# Recognition of an SCP-2 family protein by a nanobody

The target is an SCP-2 sterol transfer family protein from Micromonosporaceae.

Target sequence: MSHAADDDIEAFFDRVARFGYEPRLERTSGTMRFEIFDDQRADQETDHWLVTFSRGHLDASRGQHPADTVIRIDRATFRDLITGRANMVENWLRNRVQAFGAPTLLFQFWLIPGLFPGPPDADHPRDFVRRARR

Starting nanobody, numbered sequentially along its chain: QVKLEESGGGLVQAGRSLRLSCAASEHNFSNYVMGWFRQAPGKERESVAVISGDGGLISYADSVKGRFTISRDNAKKTLYLQMNSLKPEDTAVYYCAAVNLYDASDKSWGQGTQVTVSS

This is the structural model for those sequences.
């Protein structure tokens, strides 16, 4: 099926793996695995992506690994979140994003400046990213 | 379950300001990511602003950036939305929402408060 749909999700996790360090998460460690399924194609295999937080450093890899928190989300909804067309808190409240375990990492992850295109924040996300590189 | 109660809505002329409040029931208020959302007639509910438990991370919708300020007072268990330079397109029912960072089943919406901006 469409290459653009699958490429977008893989490209997002490549960005996560290359993000480096977020200073606001310096005291944050743990693992979060995304289970991305497709309601419209029951035969579609579920994608599994593990995001690792290690004292503010991010990594991402494909695979069904054990994690502290597992996030189950429909592929279309996930795509809307990573392109800025949807809000994480709203979709959580509507059960379109379901967490098993504490959802702390999910919301901290979503709020990382410069990682997601989409809603503006009060500060300059690009400025935070530039300052964090040093 | 956290219980939320919005207040501060009303009818106001364009260019003026309003401040919304959302009172929460739970002692562990800082455990919650909080947000303001709005729903205009005939439209889907949309995010306006979201704030982390300690207030350190904030996100705004493009349409309100520079005009609206989200804040929280964890000692008073209250979330605020300061809305300056109001426009008719800001007319909506405004909802607060909360999700507990440590308990996935503990999340809720408030009942909403109407904001109407006349030109």
């Amino acid at each position: 099926m469409s290459h653009a749909a699958d490429d977008d999700i893989e490209a997002f996790f490549d960005r996560v793996a290359r993000f480096g360090y977020e200073p606001r998460l310096e005291r944050t460690s743990g693992t979060m695995r995304f289970e991305i399924f497709d309601d419209q194609r029951a035969d579609q295999e579920t994608d599994h992506w593990l995001v690792t937080f290690s004292r503010g450093h991010l990594d991402a890899s494909r695979g069904q690994h054990p994690a502290d928190t597992v996030i189950r989300i429909d592929r279309a909804t996930f795509r809307d979140l990573i392109t800025g067309r949807a809000n994480m808190v709203e979709n959580w409240l509507r059960n379109r994003v379901q967490a098993f375990g504490a959802p702390t990492l999910l919301f901290q992850f979503w709020l990382i400046p410069g990682l997601f295109p989409g809603p503006p924040d009060a500060d300059h996300p690009r400025d935070f990213v530039r300052r964090a590189r040093r | 379950q956290v219980k939320l109660e919005e207040s501060g809505g009303g009818l106001v002329q364009a260019g003026r300001s309003l401040r919304l409040s959302c009172a929460a029931s739970e002692h562990n208020f800082s455990n919650y990511v909080m947000g303001w959302f709005r729903q205009a007639p005939g439209k889907e509910r949309e995010s306006v602003a979201v704030i982390s438990g300690d207030g350190g991370l904030i996100s705004y919708a493009d349409s309100v950036k520079g005009r609206f300020t989200i804040s929280r007072d964890n000692a008073k268990k209250t979330l605020y939305l300061q809305m300056n330079s109001l426009k008719p397109e800001d007319t909506a029912v405004y909802y607060c929402a909360a999700v507990n960072l440590y308990d996935a089943s503990d999340k809720s919406w408030g009942q909403g408060t109407q904001v109407t901006v006349s030109s």

All structures and binding outcomes described here are predicted, and none has been measured.

## 1. L57Q, A97K and Y102H

The binder's L57, in CDR2, lies against target R24 and L111. In CDR3, A97 grazes target L93, and Y102 brushes target A102, P103 and T104. The variant scores below the starting design, which is retained. No reliable binding pose emerges. A polar glutamine or charged lysine may be ill suited to the neighboring target leucines, but the three effects cannot be separated.

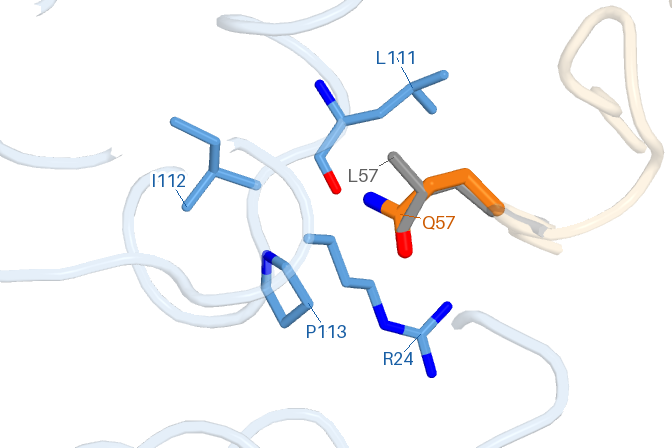
L57Q with target R24, L111, I112 and P113, showing the old side chain in gray, the new one in orange and target residues in blue. Here and below, any dashes link polar atoms that lie close in one sampled model; the text follows the consensus of the predictions, so the two can differ.

## 2. V33I

In CDR1, V33 only just reaches target V89 and F107. Lengthening it to isoleucine is expected to enhance affinity, and this becomes the best design so far. I33 packs against target F107 and L111, suggesting that the extra carbon fills a hydrophobic gap. A close approach between two positive residues, binder R45 and target R94, also disappears and may contribute.

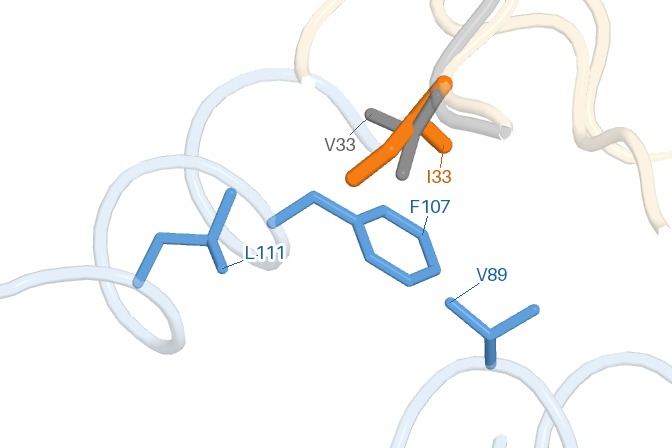
V33I beside target V89, F107 and L111.

## 3. I33F, L57M and K107M

Binder I33 contacts target F107 and L111, while L57 meets target R24 and L111. In CDR3, K107 lies along target W92 and L93 and hydrogen bonds to N95 and the W92 backbone. The variant scores far below the best design so far and cannot be placed with confidence. Methionine lacks lysine's hydrogen-bonding amino group, and phenylalanine may crowd position 33; either could be responsible.

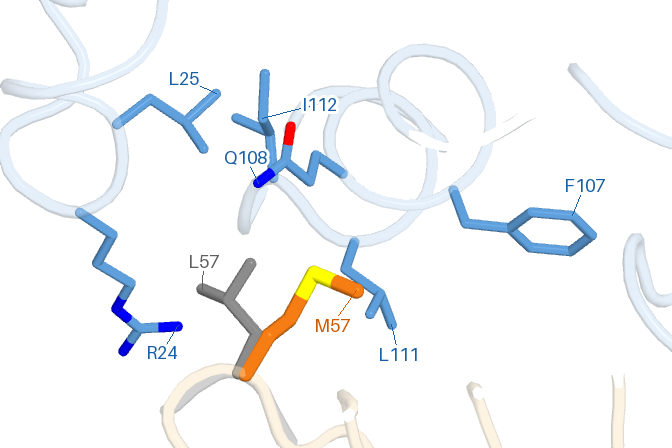
L57M among target R24, L25, F107, Q108, L111 and I112.

## 4. L101F

L101, in CDR3, rests on target T104 and F107 and hydrogen bonds to T104 through its backbone. Phenylalanine here is expected to reduce affinity, so leucine stays. The new pose is uncertain. Since both side chains are hydrophobic, the size or rigid shape of the ring is the likelier difficulty.

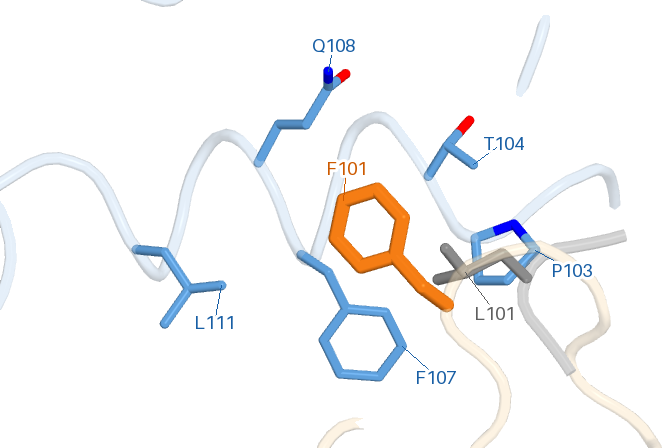
L101F near target P103, T104, F107, Q108 and L111.

## 5. S59V

The CDR2 residue S59 makes only glancing contact with target L111. With valine, the variant scores above the best design so far and replaces it. The pose shifts, V59 meets target F128, and binder R45 gains a backbone hydrogen bond to target R94. Framework residues F37 and S47 lose packing and a hydrogen bond, respectively, with target N87, and W109 leaves target E90. The benefit could come from the new hydrophobic contact or from the wider rearrangement.

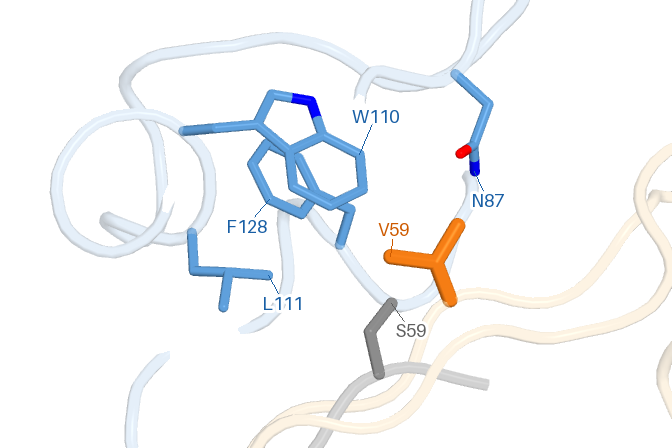
S59V with target N87, W110, L111 and F128.

## 6. L57Y and L101I

Binder L57 sits against target R24 and L111. Binder L101 touches target T104 and F107, with backbone hydrogen bonds to T104. Together the mutations are expected to enhance affinity, and both are carried forward.

In a shifted pose, Y57 spans target L111 and H124, while I101 preserves the hydrogen bonds and the F107 contact. Binder S47 regains its bond to target N87, although I33 loses a contact with target V89. Tyrosine's broad ring may suit this surface, but neither mutation is tested alone.

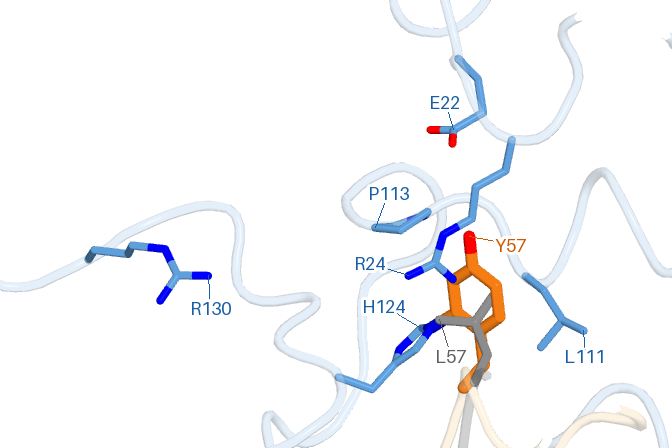
L57Y among target residues including R24, L111, P113 and H124.

## 7. I33M and V99Y

Binder I33 touches target F107 and L111, and V99, in CDR3, nestles among target W92, L93 and F107. This pair is expected to reduce affinity sharply. The prediction yields no dependable pose. Tyrosine may be too large for the space that valine occupies, though the flexible methionine could share the blame.

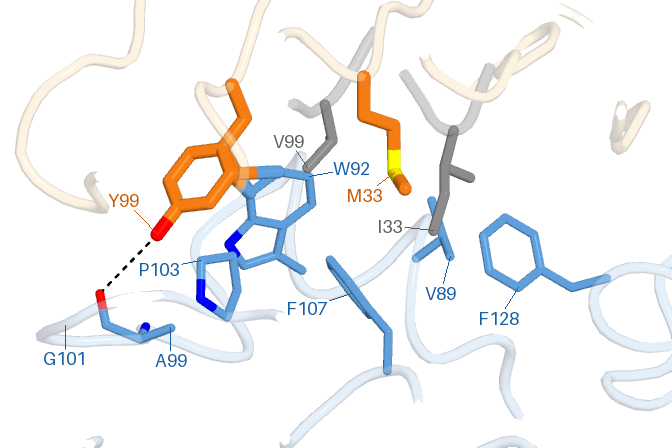
V99Y and I33M with target residues including V89, W92, P103 and F107.

## 8. Y57F, A104P and K107N

Binder Y57 contacts target L111 and H124, and A104, in CDR3, rests on target W92 and P103. Binder K107 packs against target W92 and L93 and hydrogen bonds to W92 and N95. The combination scores far below the best design so far, and its placement is unresolved. Asparagine may be too short to replace lysine, but the lost tyrosine hydroxyl and the constraint of proline are also candidates.

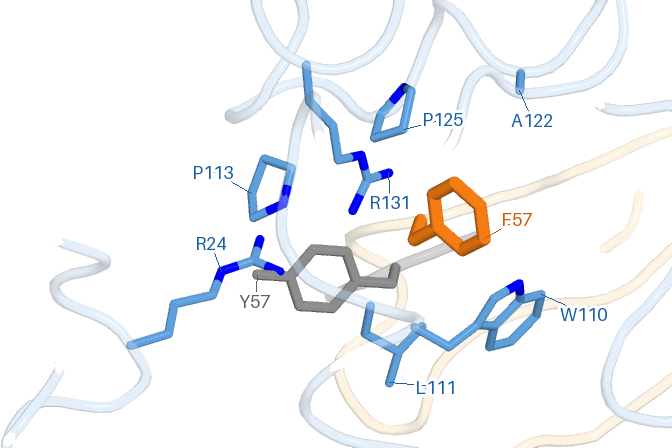
Y57F near target residues including R24, W110, L111 and P113.

## 9. A104P

Proline alone now replaces the binder alanine that touches target W92 and P103. The variant scores far below the best design so far, and alanine is kept. P104 nevertheless contacts target W92, P103, T104 and F107 and makes a backbone hydrogen bond to W92. Elsewhere, target V89 gains binder I33 as a partner but loses F37, and binder S47 stops packing against target N87. These contacts do not readily explain so large a decline.

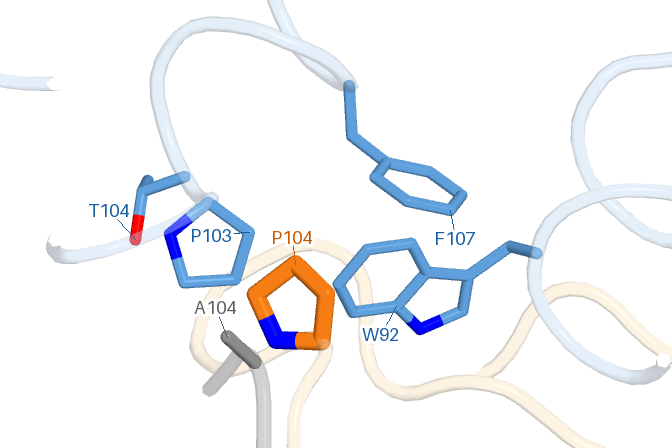
A104P beside target W92, P103, T104 and F107.

## 10. I33V, Y57M and A104Y

Binder I33 meets target F107 and L111, Y57 meets L111 and H124, and A104 meets W92 and P103. Changing all three is expected to reduce affinity greatly.

Y104 reaches target W92, Q98, A99 and P103 and hydrogen bonds to N95 and the V97 backbone. In the shifted pose, V33 touches target V89 and F107, and M57 keeps only L111. Binder V99 loses target F107, and binder K65 loses target D121. Local gains around the tyrosine may come at the expense of fit elsewhere.

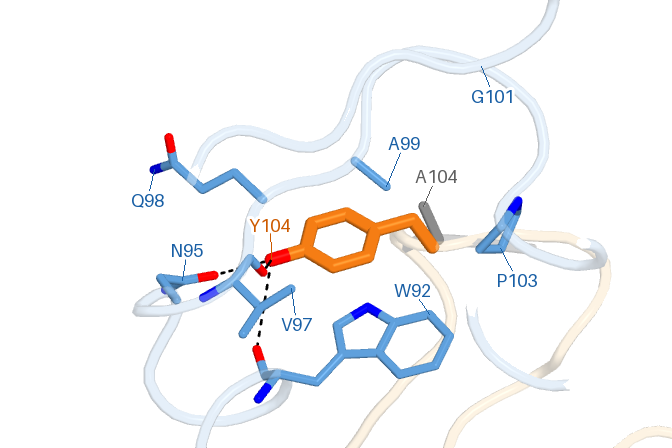
A104Y with target residues including W92, N95, V97, Q98, A99 and P103.

## 11. A104G

Glycine removes the methyl group from binder A104, which lies against target W92 and P103. The result scores far below the best design so far. The pose moves, and G104 retains only a faint contact with target P103. Lost packing and a looser loop are plausible causes, although the proline variant shows that contact alone does not govern this position.

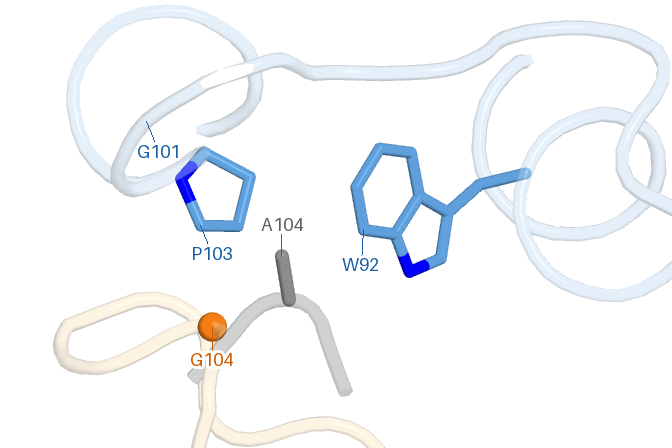
A104G near target W92, G101 and P103.

## 12. I33E, V99S and D103Y

Binder I33 and V99 together cover target W92, L93, F107 and L111, whereas D103, in CDR3, merely skims target P103. These mutations are expected to reduce affinity severely, and no convincing pose is found. Placing a carboxylate and a hydroxyl against a nonpolar patch probably sacrifices packing and adds a cost for stripping away their water. The part played by D103Y is unknown.

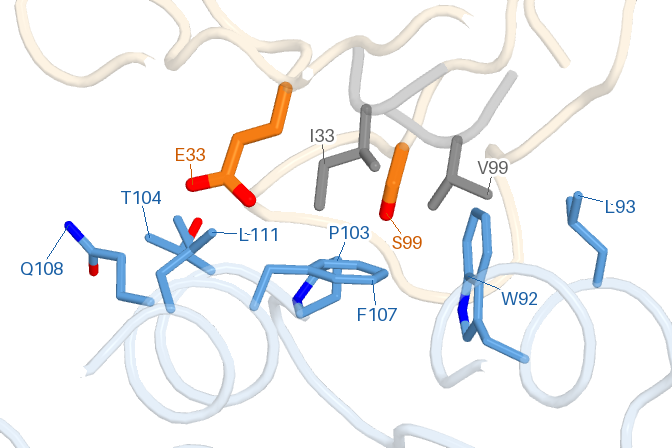
V99S and I33E with target residues including W92, L93, F107 and L111.

## 13. G56S, Y57L and K107H

In CDR2, G56 lightly brushes target R24 and H124, and Y57 rests on L111 and H124. Binder K107 supplies packing and hydrogen bonds around target W92, L93 and N95. The variant scores far below the best design so far, with no trustworthy pose to inspect. Histidine may lack the reach of lysine, and losing the ring at position 57 could add to the cost.

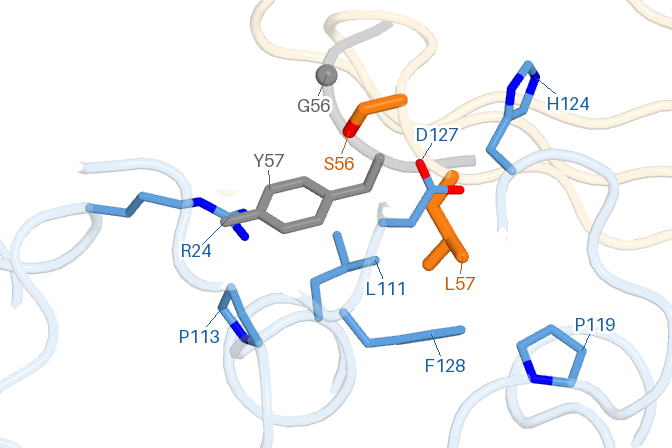
Y57L and G56S near target residues including R24, L111, P113 and H124.

## 14. Y57R, I101F and K107A

Binder Y57 contacts target L111 and H124, I101 engages target T104 and F107, and K107 engages target W92, L93 and N95. The substitutions are expected to reduce affinity by a wide margin, and the binding geometry is left uncertain. Arginine may be repelled by nearby target R24, phenylalanine at 101 is already unfavorable in variant 4, and alanine removes most of the lysine side chain. Any of these could contribute.

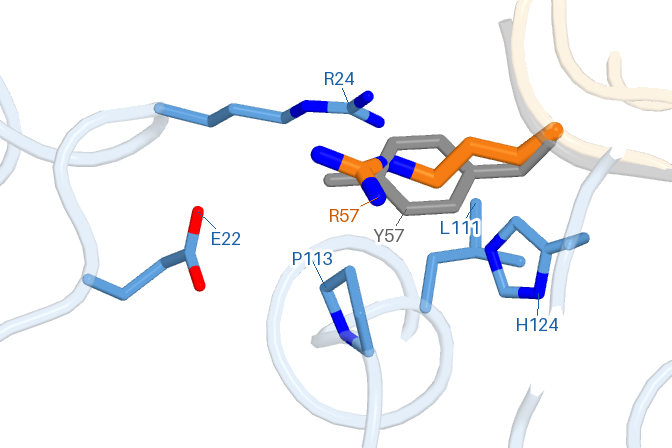
Y57R with target E22, R24, L111, P113 and H124.

## 15. V50I

V50, in CDR2, sits against target V89 and W110. The isoleucine variant scores below the best design so far, which remains variant 6. I50 keeps the same partners. Binder G56 and Y57 gain hydrogen bonds to target R126 and L111, respectively, and K65 reaches target P119, while Y102 loses target T104. The contacts offer no clear explanation, though valine may already fill the available space.

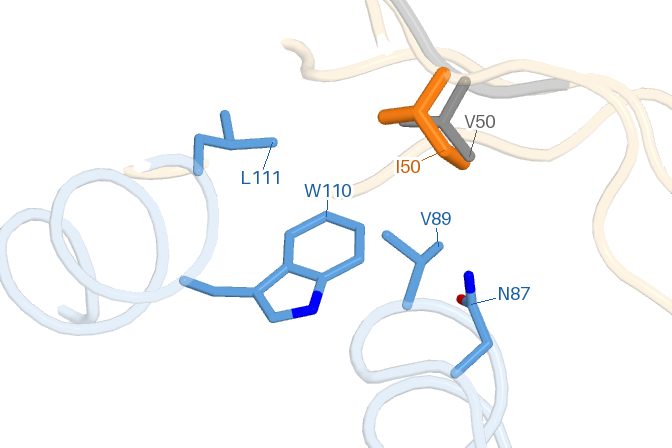
V50I beside target N87, V89, W110 and L111.

## 16. G56S, V59S and S105Y

Binder G56 grazes target R24 and H124, and V59 by now only skirts target D121 and R126. S105, in CDR3, has no consistent partner. The variant scores above the best design so far, and all three mutations are kept. S56 and S59 make marginal contact with target R24 and N87, respectively, and Y105 finds no stable partner, so the contacts leave the gain unexplained. The return to serine suggests that valine at 59 is dispensable in this setting.

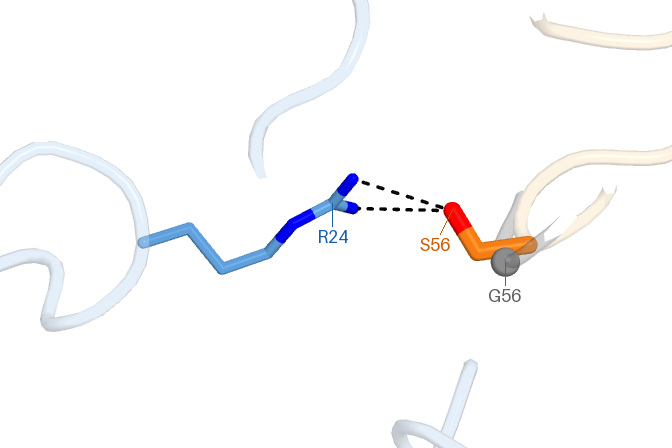
G56S next to target R24.

## 17. N31D, A104P and Y105W

Neither binder N31, in CDR1, nor Y105 touches the target consistently, while A104 rests on target W92 and P103. The combination is expected to enhance affinity and is adopted.

P104 contacts target W92, P103 and F107, with a backbone hydrogen bond to W92. W105 lies against target W92, A99 and P103, and D31 has no steady partner. As the pose shifts, binder E44 forms a salt bridge with target R94, S47 meets target E90, and I101 reaches target L111. Target T104 loses its hydrogen bonds with binder I101 and its packing with Y102.

Proline is strongly unfavorable alone in variant 9, so its effect may depend on its neighbors. It could hold the loop in a shape that presents the tryptophan, or the other mutations could simply outweigh its cost.

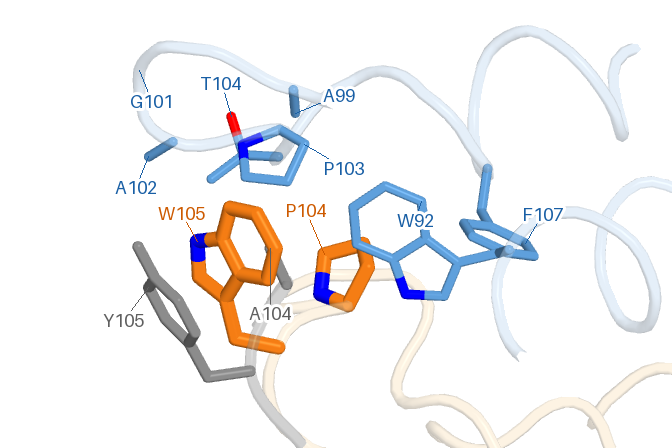
A104P and Y105W with target residues including W92, A99, P103 and F107.

## The resulting design

Variant 17 is the best overall, scoring far above the starting design with a confidently predicted interface. It carries N31D, V33I, G56S, L57Y, L101I, A104P and S105W.

Final sequence: QVKLEESGGGLVQAGRSLRLSCAASEHNFSDYIMGWFRQAPGKERESVAVISGDGSYISYADSVKGRFTISRDNAKKTLYLQMNSLKPEDTAVYYCAAVNIYDPWDKSWGQGTQVTVSS

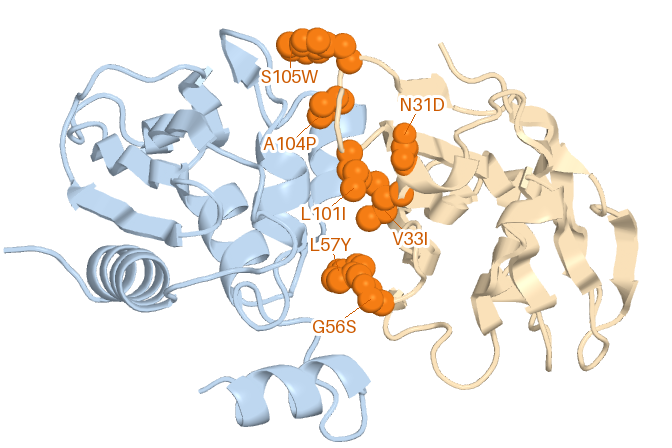
The final complex, with the target in pale blue, the binder in pale orange and side chains that differ from the start as orange spheres.

## What this target wants from a binder

The predictions favor closely fitted hydrophobic side chains over the target's helical residues V89, W92, L93, F107, W110 and L111. Branched aliphatic residues suit the center: isoleucine at binder positions 33 and 101, and valine at 50 and 99. Rings flank them, with Y57 on target W110 and L111, and the P104 and W105 pair on target W92 and P103. The evidence for these rings and for I101 comes from combined mutations.

The framework also takes part. Binder F37 and W109 cover target L93, while E44, R45, S47 and K65 make polar contacts with target R94, N87 and P120. Lysine is the safest choice at binder position 107, where it packs against target W92 and L93, although its replacements are only tested alongside other changes.

The predictions disfavor extra bulk at binder position 50, phenylalanine at 101, and glycine or an unaccompanied proline at 104. Combinations that put aromatic or polar residues at 33 or 99 also fare poorly. A new contact is best judged by its effect on the whole interface, since several variants gain local contacts and still lose predicted affinity.